Mutations in a nanobody modelled against a DUF3791 domain-containing protein

Target, a bacterial DUF3791 domain-containing protein: MEADKTLLHMKFSRVVARFAEQQKIPAEKALEFFYHSETYRELNEGIADLHCRSDQYIVDELKAEYLDLNG

Starting nanobody, numbered sequentially like the target: QVQLVETGGGLVQAGGSLRLSCAASGNIFRFNLMGWYRQAPGKQRELVAAITSKGRTFYADSVQGRFTISRDNAKNAVYLQMNSLTPEDTAVYFCNARLLSRGRPPRYTHYWGQGTQVTVSS

Structure prediction before any mutation:
């Protein structure tokens, strides 16, 4: 569980960075959005093995969510 | 009871086109987001395209420029026009719709279709 948390937090960092880059928004805004997102909740709660998905899969989910909430 | 029903899948030669359709039955809600996922054999499911109720669109890089998503809000229907198909597009395509709940915090409820097979022969 502790090792899993470390790997999960490394995944959070990679996902937020890629999301910010691809969405062309400041890292601080991307971080704030990520930690309030349904995508984060599902990742953090271990739902549907989402932590096993590629980083780009998670980023695409964030982009879709961002589009709905900020469009 | 809400059901999403996909149509339009099938077999097509490389370079060909298909149009997928998905409509909600029994639903009076306007979904916040509608879209398509796909899953090829031995691969993880991926988001292909999504469209908001205001008509804003997202496309995965692998389909940008070849696929076009559109929706009919009155019918709660979503469409995917797929052009210039290649064997790499072979997958089961799933319709997805999301409704934002009014709870606190608000949460997405996801609705999924059963999937429709798209096979692109070389």
């Amino acid at each position: 569980m502790e090792a899993d948390k470390t790997l999960l937090h490394m995944k959070f960092s990679r996902v937020v960075a890629r999301f910010a880059e691809q969405q062309k928004i400041p890292a601080e805004k991307a971080l704030e959005f990520f930690y309030h997102s349904e995508t984060y909740r599902e990742l953090n709660e271990g739902i549907a093995d989402l932590h096993c998905r590629s980083d780009q899969y998670i980023v695409d989910e964030l982009k879709a969510e961002y589009l709905d909430l900020n469009g | 009871q809400v059901q999403l029903v996909e149509t339009g899948g099938g077999l097509v030669q490389a370079g060909g086109s298909l149009r997928l359709s998905c409509a909600a039955s029994g639903n009076i809600f306007r979904f916040n987001l509608m879209g398509w996922y796909r899953q090829a054999p031995g691969k993880q499911r991926e988001l292909v395209a999504a469209i908001t109720s205001k008509g804003r669109t997202f496309y995965a890089d692998s389909v940008q420029g070849r696929f076009t998503i559109s929706r009919d809000n009155a019918k709660n229907a979503v469409y995917l026009q797929m052009n210039s198909l290649t064997p790499e597009d072979t997958a089961v395509y799933f319709c997805n719709a999301r409704l934002l709940s009014r709870g606190r915090p608000p949460r997405y409820t996801h609705y999924w279709g059963q999937g429709t097979q798209v096979t692109v022969s070389s």

Every structure and binding effect described here is predicted by computation, not measured.

1. Arg56Val+Phe58Asn changes CDR2 of the starting nanobody, the first template. Arg56 lies against target Leu67 and Gly71, and Phe58 against target Asp60 and Lys63. The pair is computed to be strongly unfavorable and is dropped. The mutant cannot be placed reliably on the target. Both side chains shrink and position 58 turns polar, which may cost buried surface, but the two effects cannot be separated.

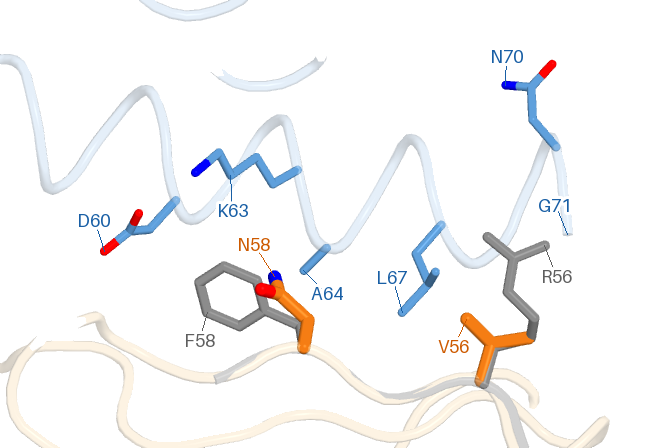
Arg56Val+Phe58Asn laid onto the template's pose near target Asp60, Lys63, Leu67 and Gly71, with old side chains gray, new ones orange and target residues blue. Only one of the repeated predictions is pictured each time, with dashes for its possible hydrogen bonds; a bond that most other predictions lack is treated as absent in the text.

2. Pro106Ala replaces a CDR3 proline that only grazes target Glu38. The mutant is expected to be a weaker binder, so the proline stays. Its binding mode is uncertain. So small a contact does not explain the result, although proline's rigid ring may help shape the loop.

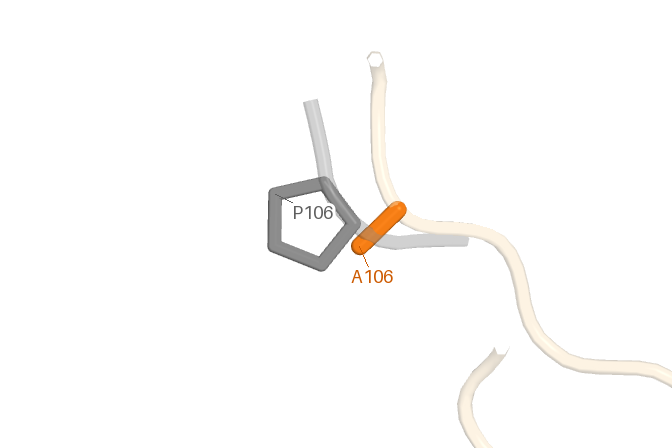
Pro106Ala, with no target residue close enough to be drawn.

3. Arg107Tyr alters the next CDR3 residue, which forms a salt bridge with target Glu38 and also rests against the like-charged target Arg41. The modelled interface deteriorates, and the template is unchanged. No dependable arrangement of the complex emerges. Tyrosine removes the positive charge beside Arg41, but the attraction to Glu38 is probably worth more than that relief.

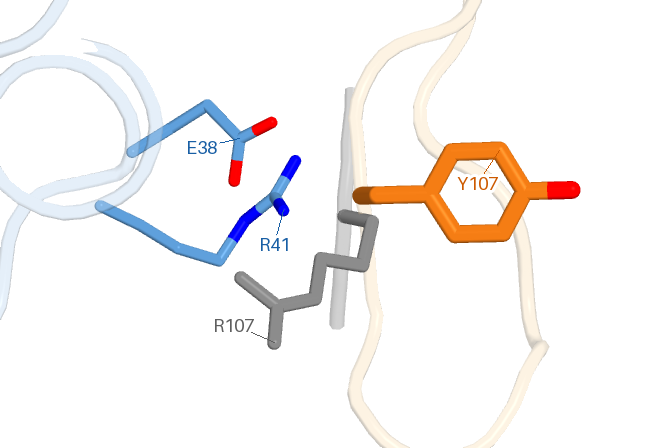
Arg107Tyr beside target Glu38 and Arg41.

4. Arg98Lys changes the CDR3 residue that forms a salt bridge with target Glu61. The mutation is computed to be favorable, and this mutant becomes the template. Lysine keeps the bridge, and contacts appear elsewhere: nanobody Leu33 reaches target Asp68, nanobody Tyr37 meets target Tyr57, and nanobody His110 hydrogen-bonds to target Glu42. The smaller charged tip may let the surrounding surfaces settle closer together.

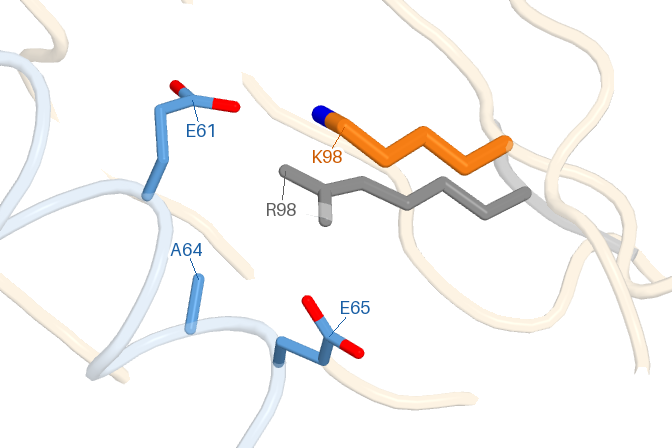
Arg98Lys near target Glu61, Ala64 and Glu65.

5. Thr52Asn replaces a CDR2 residue that sits against target Leu67 and Asp68. A much weaker binder is expected, and threonine is retained. The prediction leaves the mutant's position in doubt. Asparagine lacks threonine's methyl group and branching near the backbone, so its polar amide may be a poor neighbor for Leu67.

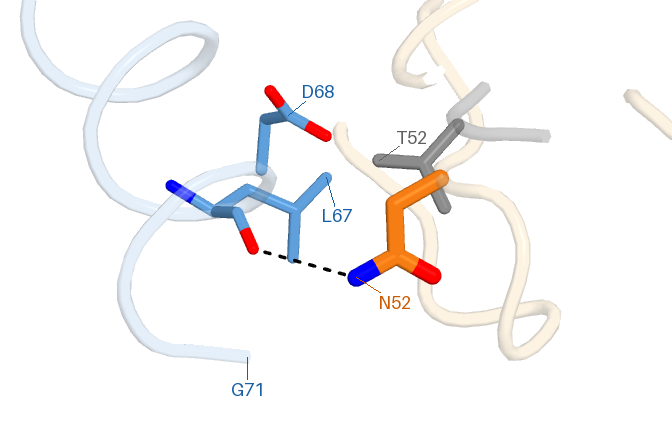
Thr52Asn near target Leu67, Asp68 and Gly71.

6. Phe58Leu+Ser101Asn combines changes in CDR2 and CDR3. Phe58 touches target Asp60 and Lys63, whereas Ser101 has no persistent partner. The modelled interface improves greatly, and both mutations enter the template. Leu58 keeps Lys63 and trades Asp60 for target Ala64, whose methyl group suits an aliphatic side chain. Asn101 also lacks a stable contact. Better nonpolar packing at 58 is therefore a plausible reason, although neither mutation is tested alone.

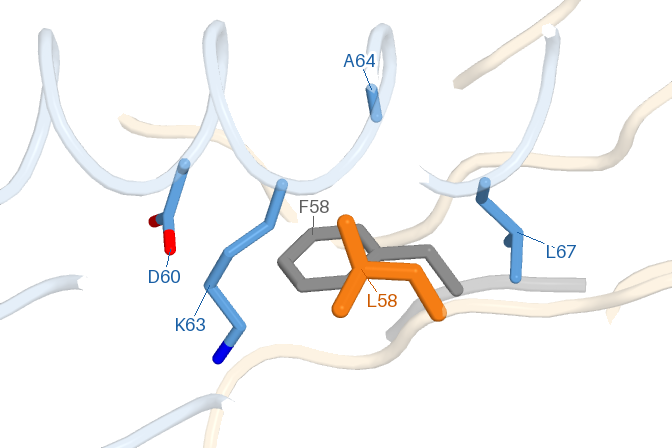
Phe58Leu near target Asp60, Lys63, Ala64 and Leu67.

7. Ala50Val enlarges a CDR2 residue that just brushes target Ala64. The computed effect is essentially neutral, and the mutation is not adopted. Valine makes the same marginal contact, while nanobody Thr52 loses touch with target Asp68. There appears to be room for the extra methyl groups but little for them to gain.

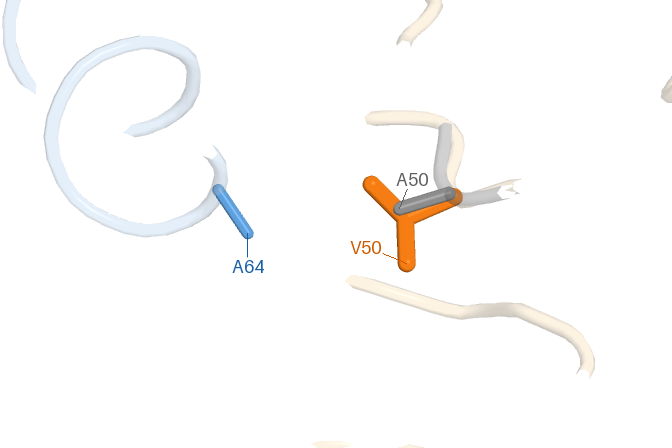
Ala50Val beside target Ala64.

8. Pro106Leu+Tyr108Leu changes CDR3 at two positions. Pro106 is in faint contact with target Glu38, while Tyr108 lies against target Glu38 and Glu65 and hydrogen-bonds to target Asp68. The combination is computed to be unfavorable and is set aside. Leu106 remains peripheral. Leu108 touches Glu38 and bonds to it through the backbone, and nanobody His110 leans on target Glu42, but position 108 no longer engages Glu65 or Asp68. Leucine has no hydroxyl to offer this acidic patch, though loss of the proline may also contribute.

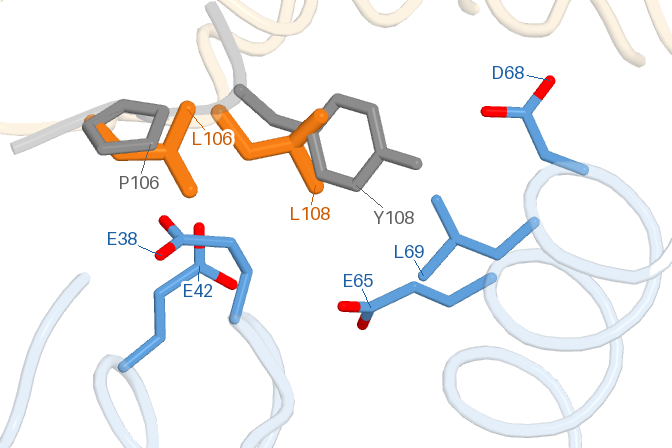
Pro106Leu+Tyr108Leu near target Glu38, Glu42, Glu65 and Asp68.

9. Leu33Asn+Arg107Gln replaces the CDR1 leucine resting on target Ala64 and Asp68, along with the arginine that pairs with target Glu38 and adjoins target Arg41. The modelled interface deteriorates sharply, so neither change is kept. Asn33 still touches Asp68 and hydrogen-bonds to the backbone of Ala64, and nanobody Asn32 gains a hydrogen bond to Asp68. Gln107 retains only Arg41. The new bonds apparently cannot repay the combined loss of nonpolar packing and a salt bridge.

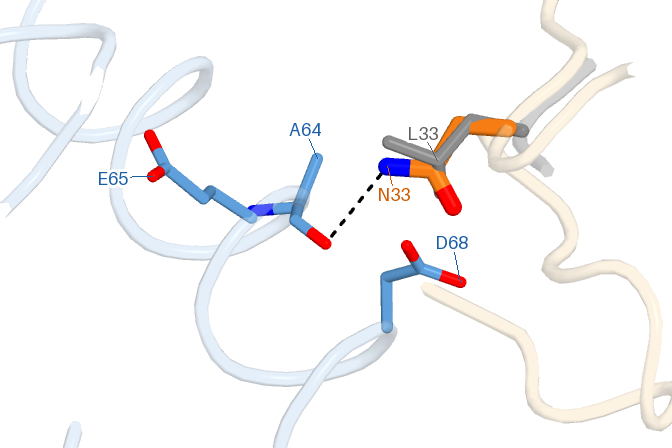
Leu33Asn near target Ala64, Glu65 and Asp68.

10. Leu33Phe puts an aromatic ring in place of the leucine that contacts target Ala64 and Asp68. This mutant is expected to be a far weaker binder, and Leu33 stays. Phenylalanine meets Ala64 but not Asp68. Since both side chains are hydrophobic, the likely problem is shape: a large, flat ring may sit poorly against this part of the target helix.

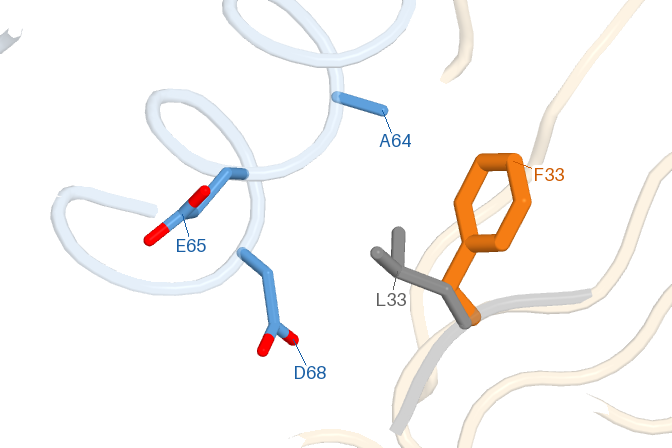
Leu33Phe near target Ala64, Glu65 and Asp68.

11. Lys98Tyr changes the salt-bridge partner of target Glu61. The mutation is computed to be highly unfavorable and is discarded. No trustworthy placement is found for the mutant. Arginine and lysine both pair with Glu61, whereas tyrosine is neutral and bulky, which suggests that this site needs a positive charge on a flexible chain.

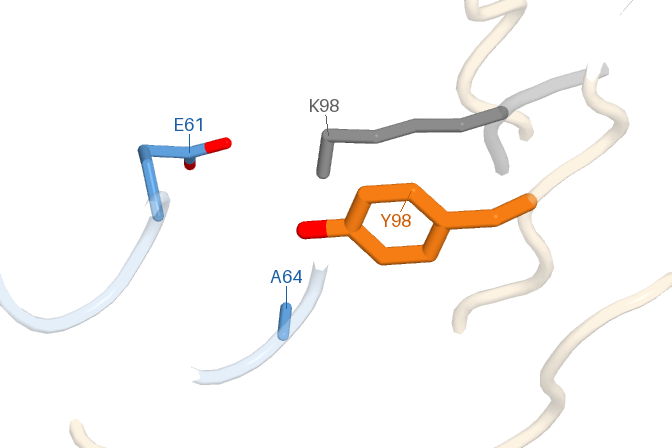
Lys98Tyr near target Glu61 and Ala64.

12. Ala50Ile places a larger branched residue where alanine scarcely reaches target Ala64. The modelled interface is about as good as before, and the template keeps alanine. Ile50 makes fuller contact with Ala64 and nanobody Arg45 settles against target Arg53, but nanobody Thr52 parts from target Asp68. These small shifts may offset one another.

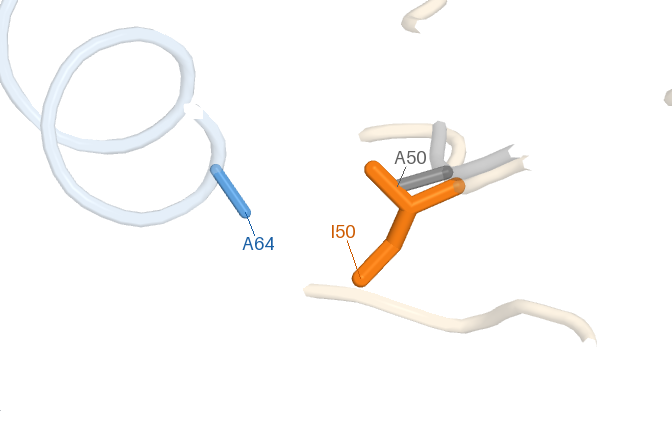
Ala50Ile beside target Ala64.

13. Arg56Ser shortens the CDR2 residue that lies along target Leu67 and Gly71 and, in this template, hydrogen-bonds to the Gly71 backbone. Expected binding is little changed, and the mutation is not carried forward. Serine touches only Leu67, and the contact between nanobody Thr52 and target Asp68 lapses. The bond to Gly71, at the probably mobile end of the target chain, seems to be worth little.

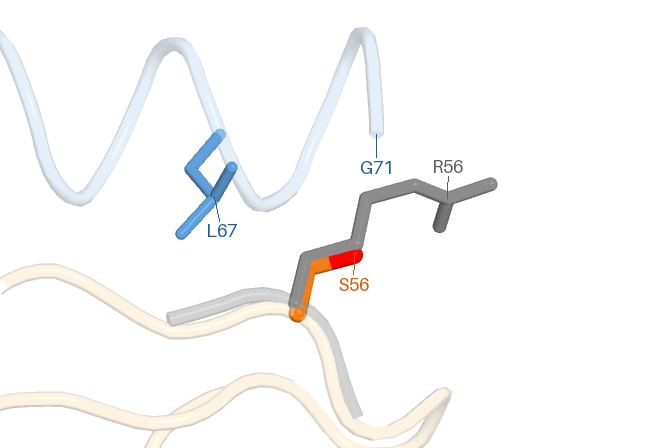
Arg56Ser near target Leu67 and Gly71.

14. Ala50Val+Arg56Pro changes both the alanine bordering target Ala64 and the arginine contacting target Leu67 and Gly71. The pair is computed to be roughly neutral, leaving the template in place. Val50 remains marginal, and Pro56 touches Leu67 and Gly71 without the hydrogen bond. Nanobody Arg45 meets target Arg53, while nanobody Thr52 again loses target Asp68. The tolerance of position 56 hints that Phe58Asn was the costlier change in mutant 1, although valine at 56 is never tested alone.

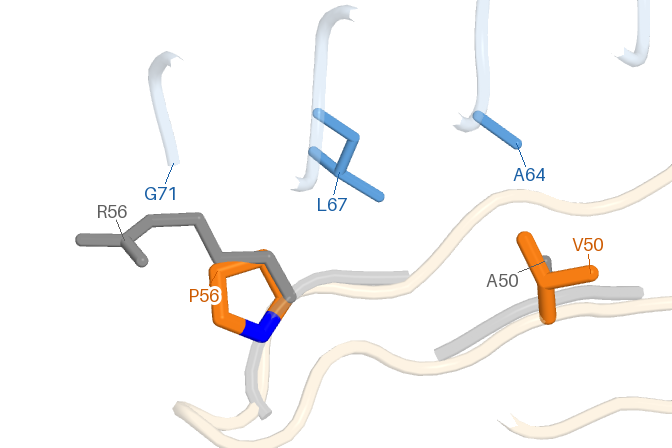
Ala50Val+Arg56Pro near target Ala64, Leu67 and Gly71.

15. Leu58Phe+Tyr108Arg restores the original ring where leucine contacts target Lys63 and Ala64, and replaces the tyrosine that engages target Glu38, Glu65 and Asp68. The mutant is expected to be a weaker binder and is not retained. Phe58 returns to target Asp60 and Lys63. Arg108 forms salt bridges with target Glu42 and Glu65, hydrogen-bonds to target Thr39, and keeps Glu38, adding a backbone bond. Nanobody Leu100 and His110 press against Glu38 and Glu42 respectively, but positions 33 and 108 both lose Asp68. The cost could come from that loss or from undoing Leu58, so arginine's own effect is unresolved.

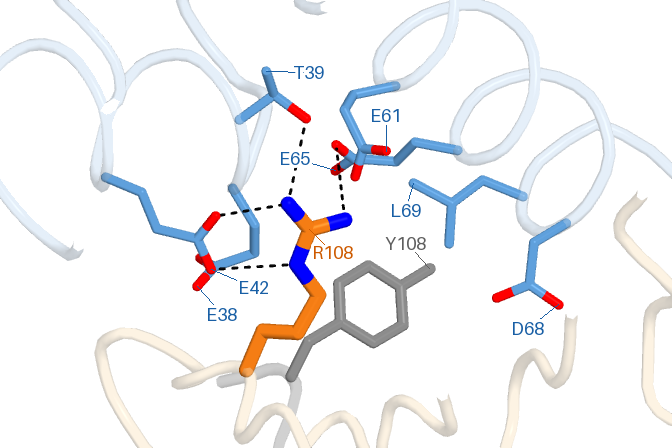
Tyr108Arg among target Glu38, Thr39, Glu42, Glu65 and Asp68.

16. Leu33Ala+Thr57Lys trims the leucine lying on target Ala64 and Asp68 and lengthens a CDR2 residue that skims target Leu67. The modelled interface deteriorates markedly, and both mutations are dropped. Ala33 holds no lasting contact, and Lys57 is as peripheral as threonine. A gap at 33 is the likelier cause, given that position's sensitivity in mutant 10, but a contribution from lysine cannot be excluded.

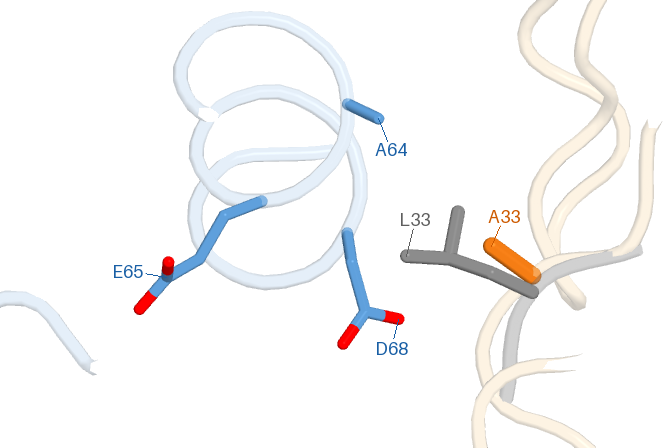
Leu33Ala near target Ala64, Glu65 and Asp68.

17. Arg107Tyr+His110Asn replaces two CDR3 residues: the arginine that bridges to target Glu38 beside target Arg41, and the histidine that hydrogen-bonds to target Glu42. The pair is computed to be very unfavorable, and the template stands. Tyr107 touches Glu38 without a salt bridge, and Asn110 finds no regular partner. Target Asp68 gains packing from nanobody Tyr108 but loses nanobody Thr52. Losing both polar links to the glutamates probably explains the decline, consistent with mutant 3, though the share due to His110Asn is unknown.

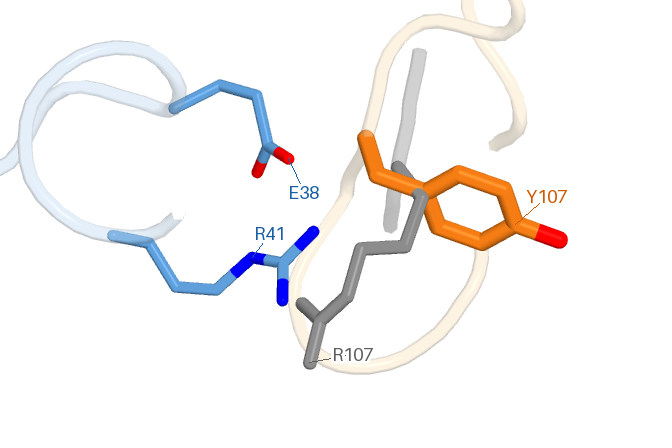
Arg107Tyr beside target Glu38 and Arg41.

The best design overall is mutant 6, which carries Phe58Leu+Arg98Lys+Ser101Asn relative to the start. Its interface is predicted with confidence, and it is expected to be a much stronger binder than the starting nanobody.

Final nanobody: QVQLVETGGGLVQAGGSLRLSCAASGNIFRFNLMGWYRQAPGKQRELVAAITSKGRTLYADSVQGRFTISRDNAKNAVYLQMNSLTPEDTAVYFCNAKLLNRGRPPRYTHYWGQGTQVTVSS

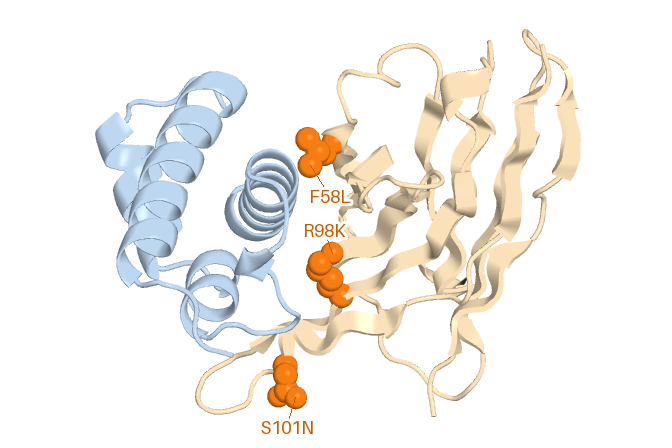
The final complex, with the target pale blue, the nanobody pale orange and side chains that differ from the start as orange spheres.

The predictions favor a binder that meets this target's acidic helices with positive charges and hydrogen-bond donors. Nanobody position 98 does best with lysine opposite target Glu61, and position 107 with arginine opposite target Glu38, despite the nearby target Arg41. Tyr108 and His110 supply hydrogen bonds to target Asp68 and Glu42, though they are changed only alongside other residues. The nanobody framework completes the interface, with Tyr37, Gln44, Arg45 and Leu47 along the target stretch from Cys52 to Glu61; alternatives there are untested.

Around target Ala64 and Leu67, the predictions favor modest side chains with aliphatic surface: leucine at nanobody position 33, threonine at 52 and probably leucine at 58. Proline is preferred at 106, while positions 50 and 56 accept several residues without gain. The changes to avoid are removing the charge at 98 or 107, placing asparagine at 52, and substituting an aromatic ring, or probably a small or polar residue, for Leu33.